Side-chain changes in a nanobody modelled against a Sneathiella YraN family protein

The starting design is a 125-residue nanobody that sits against the C-terminal end of its target, a YraN family protein from Sneathiella. All structures and binding effects described here are computed predictions, and none has been measured.

Target sequence: MTADQLESKRLHFKKGQRAETVAAFYLRLKGYRIVARQLKTPQGEIDIIAKKGQTLIAVEVKFRPSLEEGLLAVSQLQQQRISRALCNLTAKKSQYSQMDLRHDVIVVRNFKSRPIHVKNAW

Starting nanobody sequence: QVQLVESGGGSVQAGGSLRLSCAASGYTSSLDLLGWFRQAPGKEREGVAALSKLLGITYYADSVKGRFTVSLDNAKNTVYLQMNSLKPEDTALYYCAADPDVSLQMLRPTVYDYWGQGTQVTVSA

This is the structural model for those sequences.
Amino acid sequence: MTADQLESKRLHFKKGQRAETVAAFYLRLKGYRIVARQLKTPQGEIDIIAKKGQTLIAVEVKFRPSLEEGLLAVSQLQQQRISRALCNLTAKKSQYSQMDLRHDVIVVRNFKSRPIHVKNAW
Amino acid sequence: QVQLVESGGGSVQAGGSLRLSCAASGYTSSLDLLGWFRQAPGKEREGVAALSKLLGITYYADSVKGRFTVSLDNAKNTVYLQMNSLKPEDTALYYCAADPDVSLQMLRPTVYDYWGQGTQVTVSA
Repeated sequence: MTADQLESKRLHFKKGQRAETVAAFYLRLKGYRIVARQLKTPQGEIDIIAKKGQTLIAVEVKFRPSLEEGLLAVSQLQQQRISRALCNLTAKKSQYSQMDLRHDVIVVRNFKSRPIHVKNAW
Repeated sequence: QVQLVESGGGSVQAGGSLRLSCAASGYTSSLDLLGWFRQAPGKEREGVAALSKLLGITYYADSVKGRFTVSLDNAKNTVYLQMNSLKPEDTALYYCAADPDVSLQMLRPTVYDYWGQGTQVTVSA
């Protein structure tokens, strides 16, 4: 891996962290309460867990120039891992056991446009 | 901040047609998903037809494909459900629903934050 390749990966990582922060702020503006961010479990990692009313959501955040590219960036394997991780969380914490589960994607296209929030992305 | 009012329900004989209207008021410029749901006595609420402004697509339940058409008049902030070739099985309370966010599962009730009070459609044999 060249020095140029390492710098490019570092810049992508920084944009990913900024995109997740933007997504979390956007969720708060819509009345969600953030439960956790970057939750790591044996089943997988969830970028954002949030709740609103009786709904608990796992949100995957993608920094992509379009909605279509953002949705395509979430593989079926990643979807399965996130779904299992969210389900396992509700099995372990009684406060979430009766909540409706949802899996969402937030696509941050740039840092000037509103994010696109896709409910029930899978 | 968004209010939805359905109209156009009524009684019709099988094979007939009805057009439902849903007038949206309030902060309607933020809306993306617009959908129609129905609930018959003793049954769960089910999605019938929906559209997404951002995605530019419409989606229909299998039971109504080819018979029902959802459409939007942006100037009037009104979504319509044209129902043709009506069957007794279509008898239900029909609800309009709306949401500012996108979904690929447009017929799931849980994706919609705003709901109307419903309009009755009765189809007699």

Residues are numbered sequentially along each chain, not by an antibody scheme. CDR3 supplies nearly all of the interface. Binder V102 pairs its backbone with target H117 and K119, and binder D99, D101 and D113 all form salt bridges to that lysine. Binder Q105 and R108 hydrogen-bond to target N120, while L54 in CDR2 rests on target I116. Each variant is built on and compared with the baseline, the best design so far.

1. D101N+L104H alters two CDR3 residues. Binder D101 forms salt bridges with target K30 and K119 and lies against H117, while binder L104 only grazes the target at K119. Placed in the baseline, the pair shifts predicted binding unfavorably. The variant has no reliable pose, so its contacts cannot be read. Asparagine gives up the charge behind the salt bridges, but the histidine could equally be responsible.

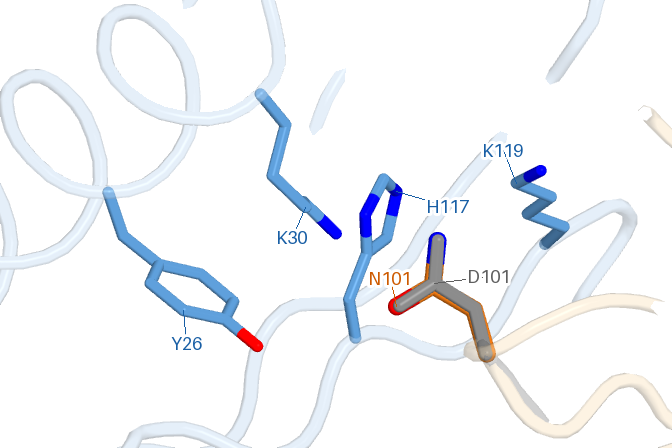
D101N placed on the baseline's pose near target K30, H117 and K119, with the old side chain gray, the new one orange and target residues blue. In every panel, a dashed line is a polar contact in that particular model; the discussion ignores those that don't recur across predictions.

2. L54Y replaces the CDR2 leucine that rests on target I116. After this change, the predicted affinity is about the same. The tyrosine keeps I116, reaches target L67 and hydrogen-bonds to target R109, while binder S103 stops packing against target K119. The site appears to accept a larger neutral side chain without rewarding it, and the baseline keeps leucine.

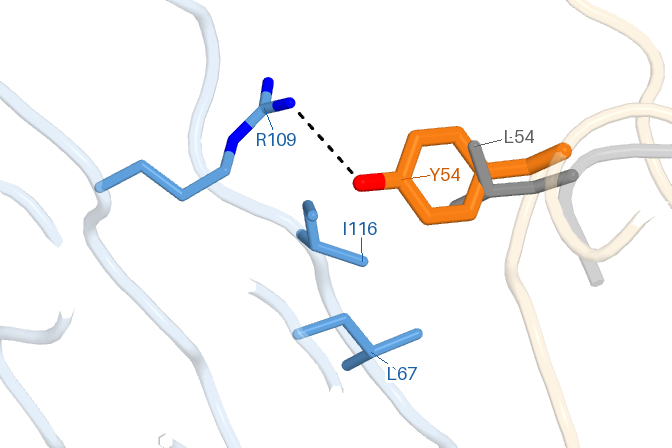
L54Y with target L67, R109 and I116.

3. L55I+D99S+D101N changes a CDR2 leucine that skims target L67 and two CDR3 aspartates, both paired with target K119 and the second also with K30. In terms of predicted binding, this is a step backward from the baseline. No dependable pose emerges. Removing two negative charges from a lysine-rich site may be costly, although the three changes cannot be separated.

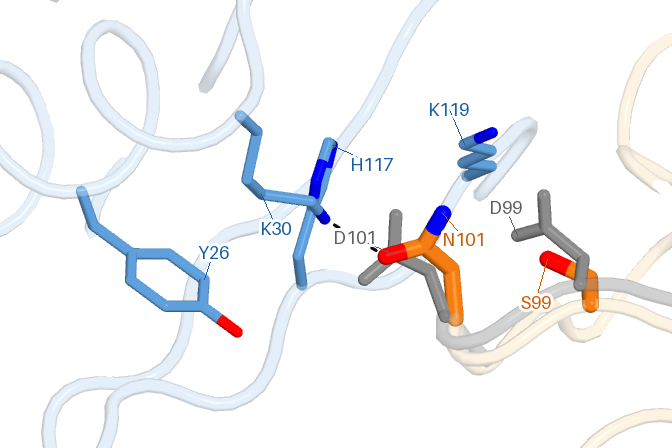
D101N and D99S with target Y26, K30, H117 and K119.

4. D101S puts a small, neutral side chain in place of the aspartate that bridges target K30 and K119. In the baseline, it shifts predicted binding strongly for the better, and it is carried forward. The serine still lies against target H117 and K119, but both salt bridges are gone. Binder Q105 also loses its hydrogen bond to the backbone of target N120, and binder V111 its packing on that residue. These losses do not explain the gain, which does show that position 101 need not be charged in this loop.

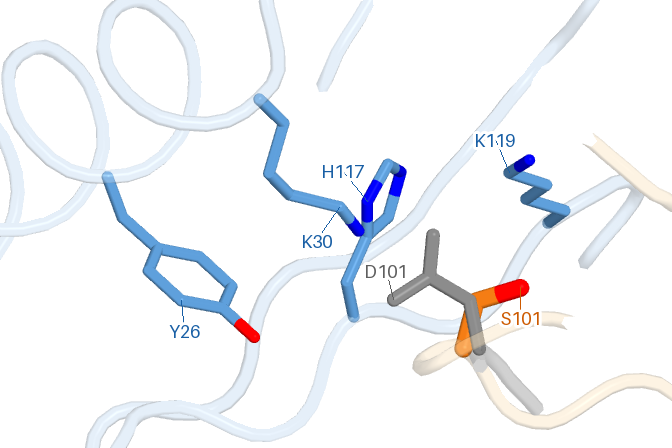
D101S with target Y26, K30, H117 and K119.

5. V102P+L104I changes binder V102, which now touches target I116 and pairs its backbone with H117 and K119, and binder L104, which has no stable contact. After these changes, the predicted affinity is much lower. The proline packs against target V118 and the isoleucine against A121, and binder S101 gains a hydrogen bond to target K30. However, the backbone bond to target H117 disappears, as expected for a residue with no amide hydrogen. Binder S30 also loses a backbone hydrogen bond to target R114, and binder D113 its salt bridge to target K52. The new contacts apparently fail to compensate.

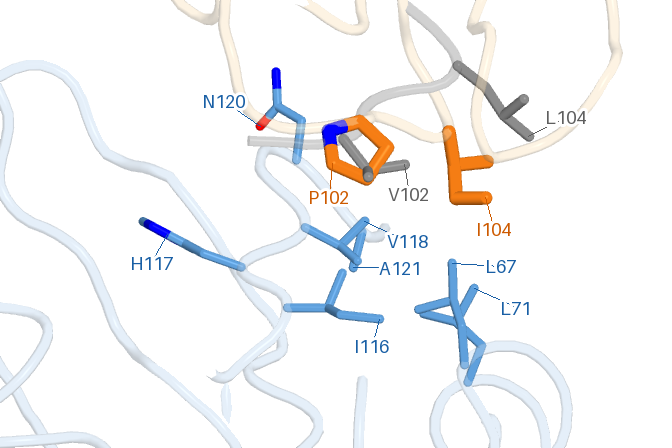
V102P and L104I with target I116, H117, V118 and A121.

6. L54R puts a positive charge where the binder's leucine contacts target I116. For predicted binding, this is a large step backward. The arginine still touches I116 but lies close to target R109, and the bond between binder S30 and target R114 is lost. Since the bulky but neutral tyrosine is tolerated here, charge repulsion is a likelier cause than size.

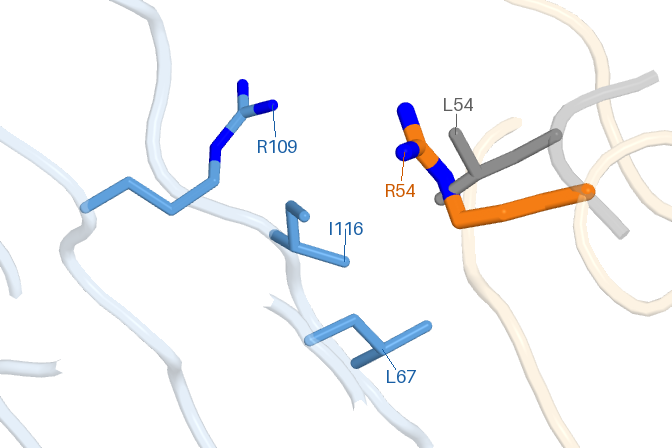
L54R with target L67, R109 and I116.

7. S101Q+S103D replaces two binder serines, the first lying against target H117 and K119 and the second hydrogen-bonded to the K119 backbone. Introduced into the baseline, the pair shifts predicted binding unfavorably. The glutamine hydrogen-bonds to target K30, the aspartate to target N120, and binder L104 gains a backbone bond with target K119. In exchange, binder D99 loses its salt bridge and binder V102 its backbone bond to target H117. The larger side chains may nudge the loop away from its earlier fit.

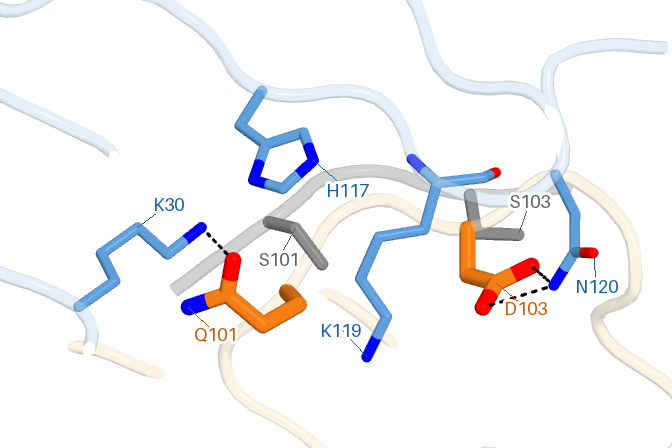
S101Q and S103D with target K30, H117, K119 and N120.

8. V102Y+V111A enlarges the binder valine that pairs with target H117 and K119, and trims the one that makes a backbone hydrogen bond to K119. After these changes, the computed affinity is lower. The tyrosine keeps both backbone bonds and packs against target L67 and V118, but the alanine hardly reaches K119. Binder S103 loses its bond to that lysine too, and binder D113 its salt bridge to target K52. A looser hold on the two lysines may outweigh the added hydrophobic contact.

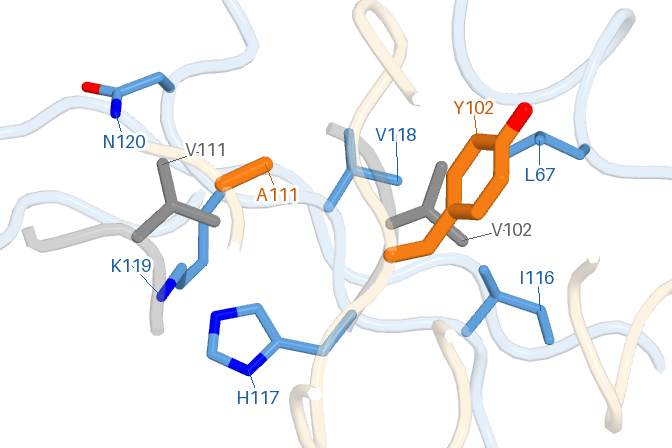
V102Y and V111A with target L67, H117, V118 and K119.

9. V102P, now alone, replaces the valine that touches target I116 and pairs with H117 and K119. In predicted binding, it falls far behind the baseline. The proline packs against target I116 and V118 and keeps the K119 backbone bond, and binder S101 trades its packing on target H117 for a hydrogen bond to K30. The H117 backbone bond and the link from binder S30 to target R114 again disappear. Proline is thus enough to cause a large loss in this baseline, plausibly because nothing replaces the missing backbone bond.

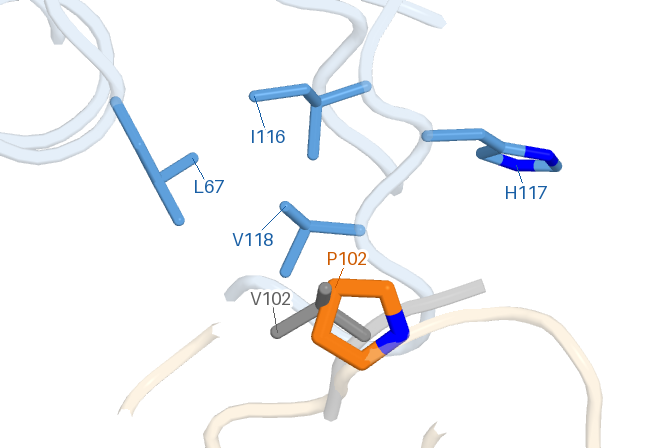
V102P with target L67, I116, H117 and V118.

10. L54S+V102Y+T110N changes both binder residues that touch target I116, along with a CDR3 threonine that has no consistent contact. Placed in the baseline, the set shifts predicted binding sharply for the worse. The pose is too uncertain to interpret. Tyrosine 102 allows a defined pose in variant 8, so the loss of the hydrophobic leucine is a reasonable suspect, though it is not isolated.

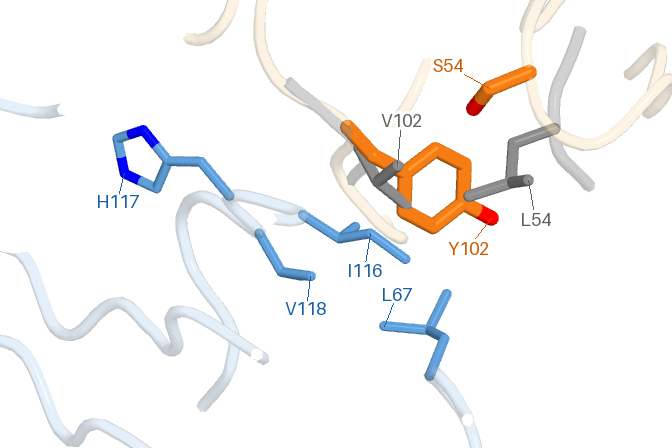
V102Y and L54S with target L67, I116, H117 and V118.

11. V102P+S103A+R108Y alters the valine paired with target H117 and K119, the serine bonded to the K119 backbone, and an arginine that now only brushes target N120. After these changes, the predicted affinity is much higher, and all three are carried forward. The proline packs against target V118, the alanine against K119, and the tyrosine remains at the fringe of N120. The H117 backbone bond is again absent, but binder L104 now pairs its backbone with target K119, binder D99 packs against that lysine, and binder S101 hydrogen-bonds to target K30.

Because proline alone is unfavorable, S103A, R108Y or both must change its context, perhaps by letting the loop settle around target K119. The new L104 bond is not a full explanation, since it also appears in variant 7.

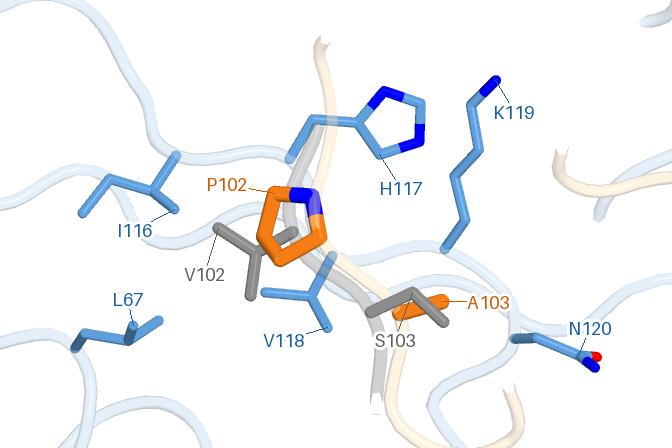
V102P and S103A with target H117, V118, K119 and N120.

12. T110Y replaces a binder threonine that, in the new baseline, touches target D100 and makes a backbone hydrogen bond to target R102. In terms of predicted binding, it is neither a clear gain nor a clear loss. The tyrosine keeps both contacts and adds packing against R102. A bond made through the backbone probably depends little on the side chain, and threonine is retained.

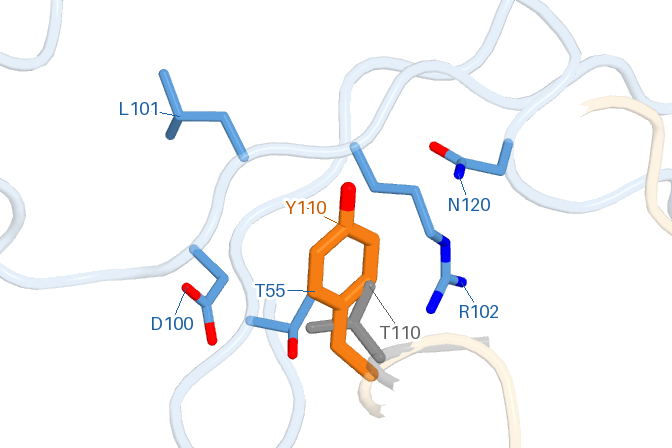
T110Y with target T55, D100 and R102.

13. S101D+L104I changes the serine that hydrogen-bonds to target K30 and the leucine that touches target L71 and A121 while pairing with K119. Added to the baseline, the pair shifts predicted binding favorably, and both changes are kept. The aspartate restores salt bridges to target K30 and K119 and packing against H117. The isoleucine exchanges target L71 for V118, keeping its other contacts. Either could supply the gain. Given variant 4, any benefit from aspartate probably depends on the remodelled loop around it.

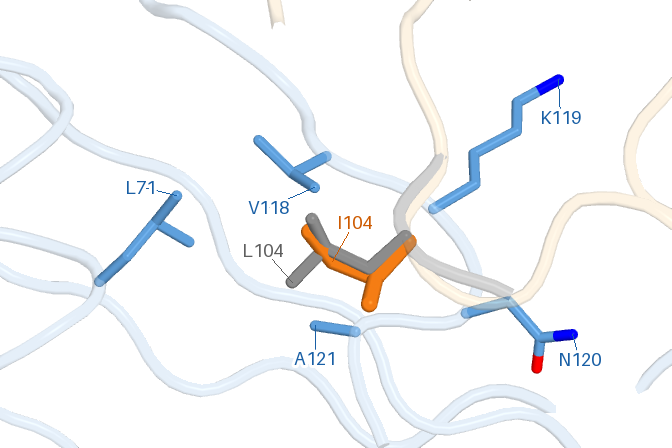
L104I with target L71, V118, K119 and A121.

14. D99G+P102I replaces an aspartate salt-bridged to target K119 and the proline that packs against target V118. After these changes, the predicted affinity is much lower. The glycine makes no lasting contact, while the isoleucine keeps the proline's contacts and adds target L67. Further along the loop, binder Q105 loses its packing on target W122, T110 its packing on target D100, and V111 its backbone bond to target K119. Both changes permit more backbone motion, which may loosen CDR3 on top of the lost salt bridge.

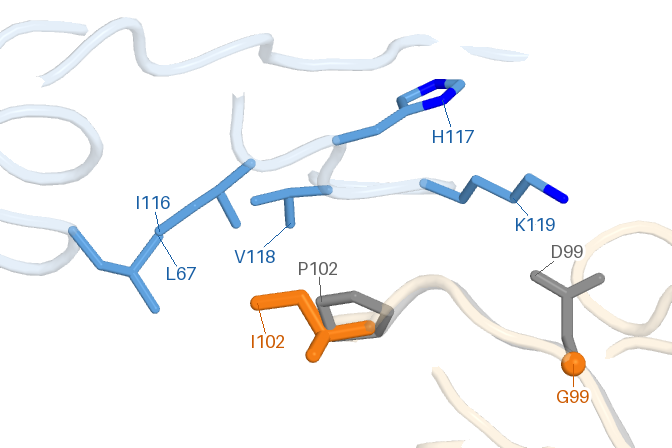
P102I and D99G with target L67, V118 and K119.

15. P102K+Q105T+Y108W changes the proline on target V118, a glutamine that bonds to target N120 and packs against N120 and W122, and the tyrosine at the edge of N120. For predicted binding, this is a major step backward. The lysine regains the backbone bond to target H117, and the tryptophan stays peripheral. The threonine keeps just a backbone hydrogen bond to N120, and binder L54 leaves target L67. Lost glutamine contacts and added positive charge on a basic surface are both plausible causes.

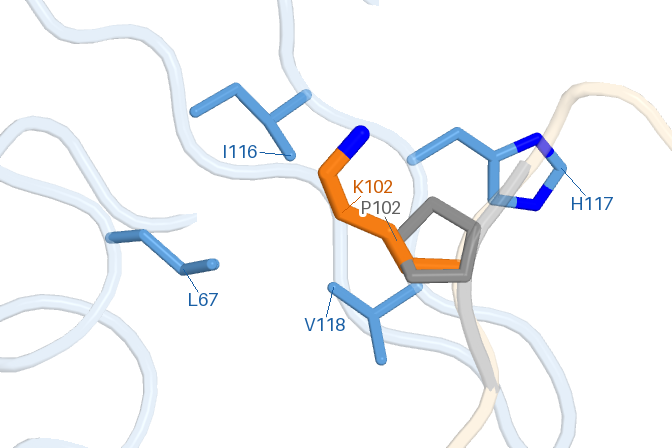
P102K with target L67, I116, H117 and V118.

16. D99S+I104S substitutes serine for the aspartate paired with target K119 and for the isoleucine lying on target V118 and A121. In the baseline, these changes shift predicted binding unfavorably. Binder S99 offers the lysine a hydrogen bond in place of a salt bridge. Binder S104 keeps its backbone bond and the A121 contact but no longer reaches V118. Weaker charge pairing, reduced hydrophobic packing or both could account for the decline.

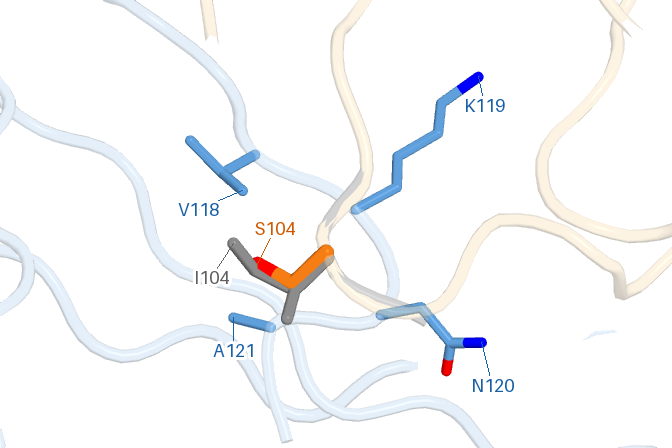
I104S with target V118, K119, N120 and A121.

17. D101K reverses the charge of the binder residue that bridges target K30 and K119. After this change, the predicted affinity is much lower. No trustworthy pose is obtained. A lysine here would face two target lysines, so repulsion is the likely reason, consistent with this position accepting serine or aspartate in suitable loops.

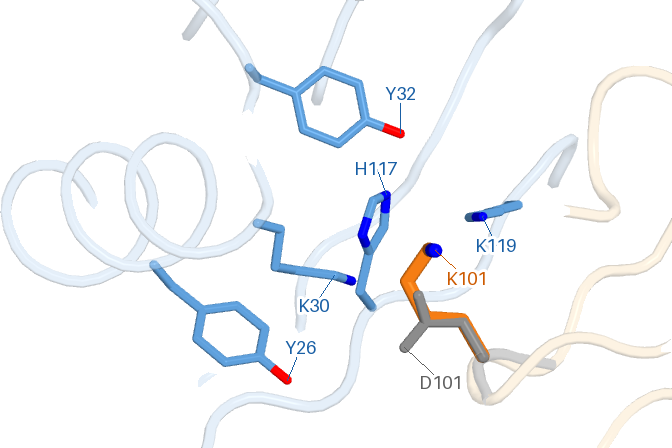
D101K placed on the baseline's pose near target K30, H117 and K119.

The best design overall is variant 13, which has a confidently modelled interface and is predicted to bind far better than the start. Its net changes are V102P+S103A+L104I+R108Y, with position 101 having returned to aspartate by way of serine.

Final nanobody sequence: QVQLVESGGGSVQAGGSLRLSCAASGYTSSLDLLGWFRQAPGKEREGVAALSKLLGITYYADSVKGRFTVSLDNAKNTVYLQMNSLKPEDTALYYCAADPDPAIQMLYPTVYDYWGQGTQVTVSA

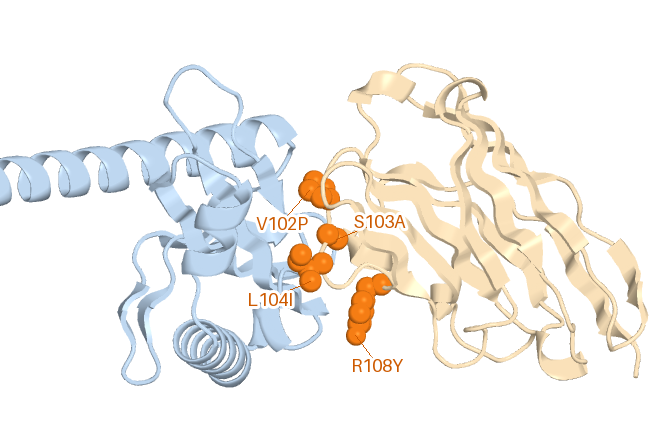
The whole final complex, with the target pale blue, the binder pale orange and side chains that differ from the start as orange spheres.

Against this target, the predictions favor a CDR3 that runs along target residues 117 to 122 and surrounds K119. Binder positions 102, 104 and 111 hold that lysine through backbone hydrogen bonds, and aspartates at 99, 101 and 113 pair with its charge. Position 101 also reaches target K30, although serine is preferred there in the starting loop. The favored loop has proline at 102 and a hydrophobic residue at 104 against target V118, a small alanine at 103, and glutamine at 105 along target N120 and W122. The proline is favorable only in the company of A103 and Y108, so the three are best transferred together. Binder position 54 suits a neutral, largely hydrophobic side chain near target L67 and I116, and position 110 takes threonine or tyrosine about equally well.

The clearest thing to avoid is positive charge at binder position 54 or 101, where it faces basic target residues. Variants that remove D99, shrink I104 or V111, or replace Q105 are also predicted to bind less well, though each carries other changes. Extra contacts alone are a poor guide, and each side chain is best judged within the loop that surrounds it.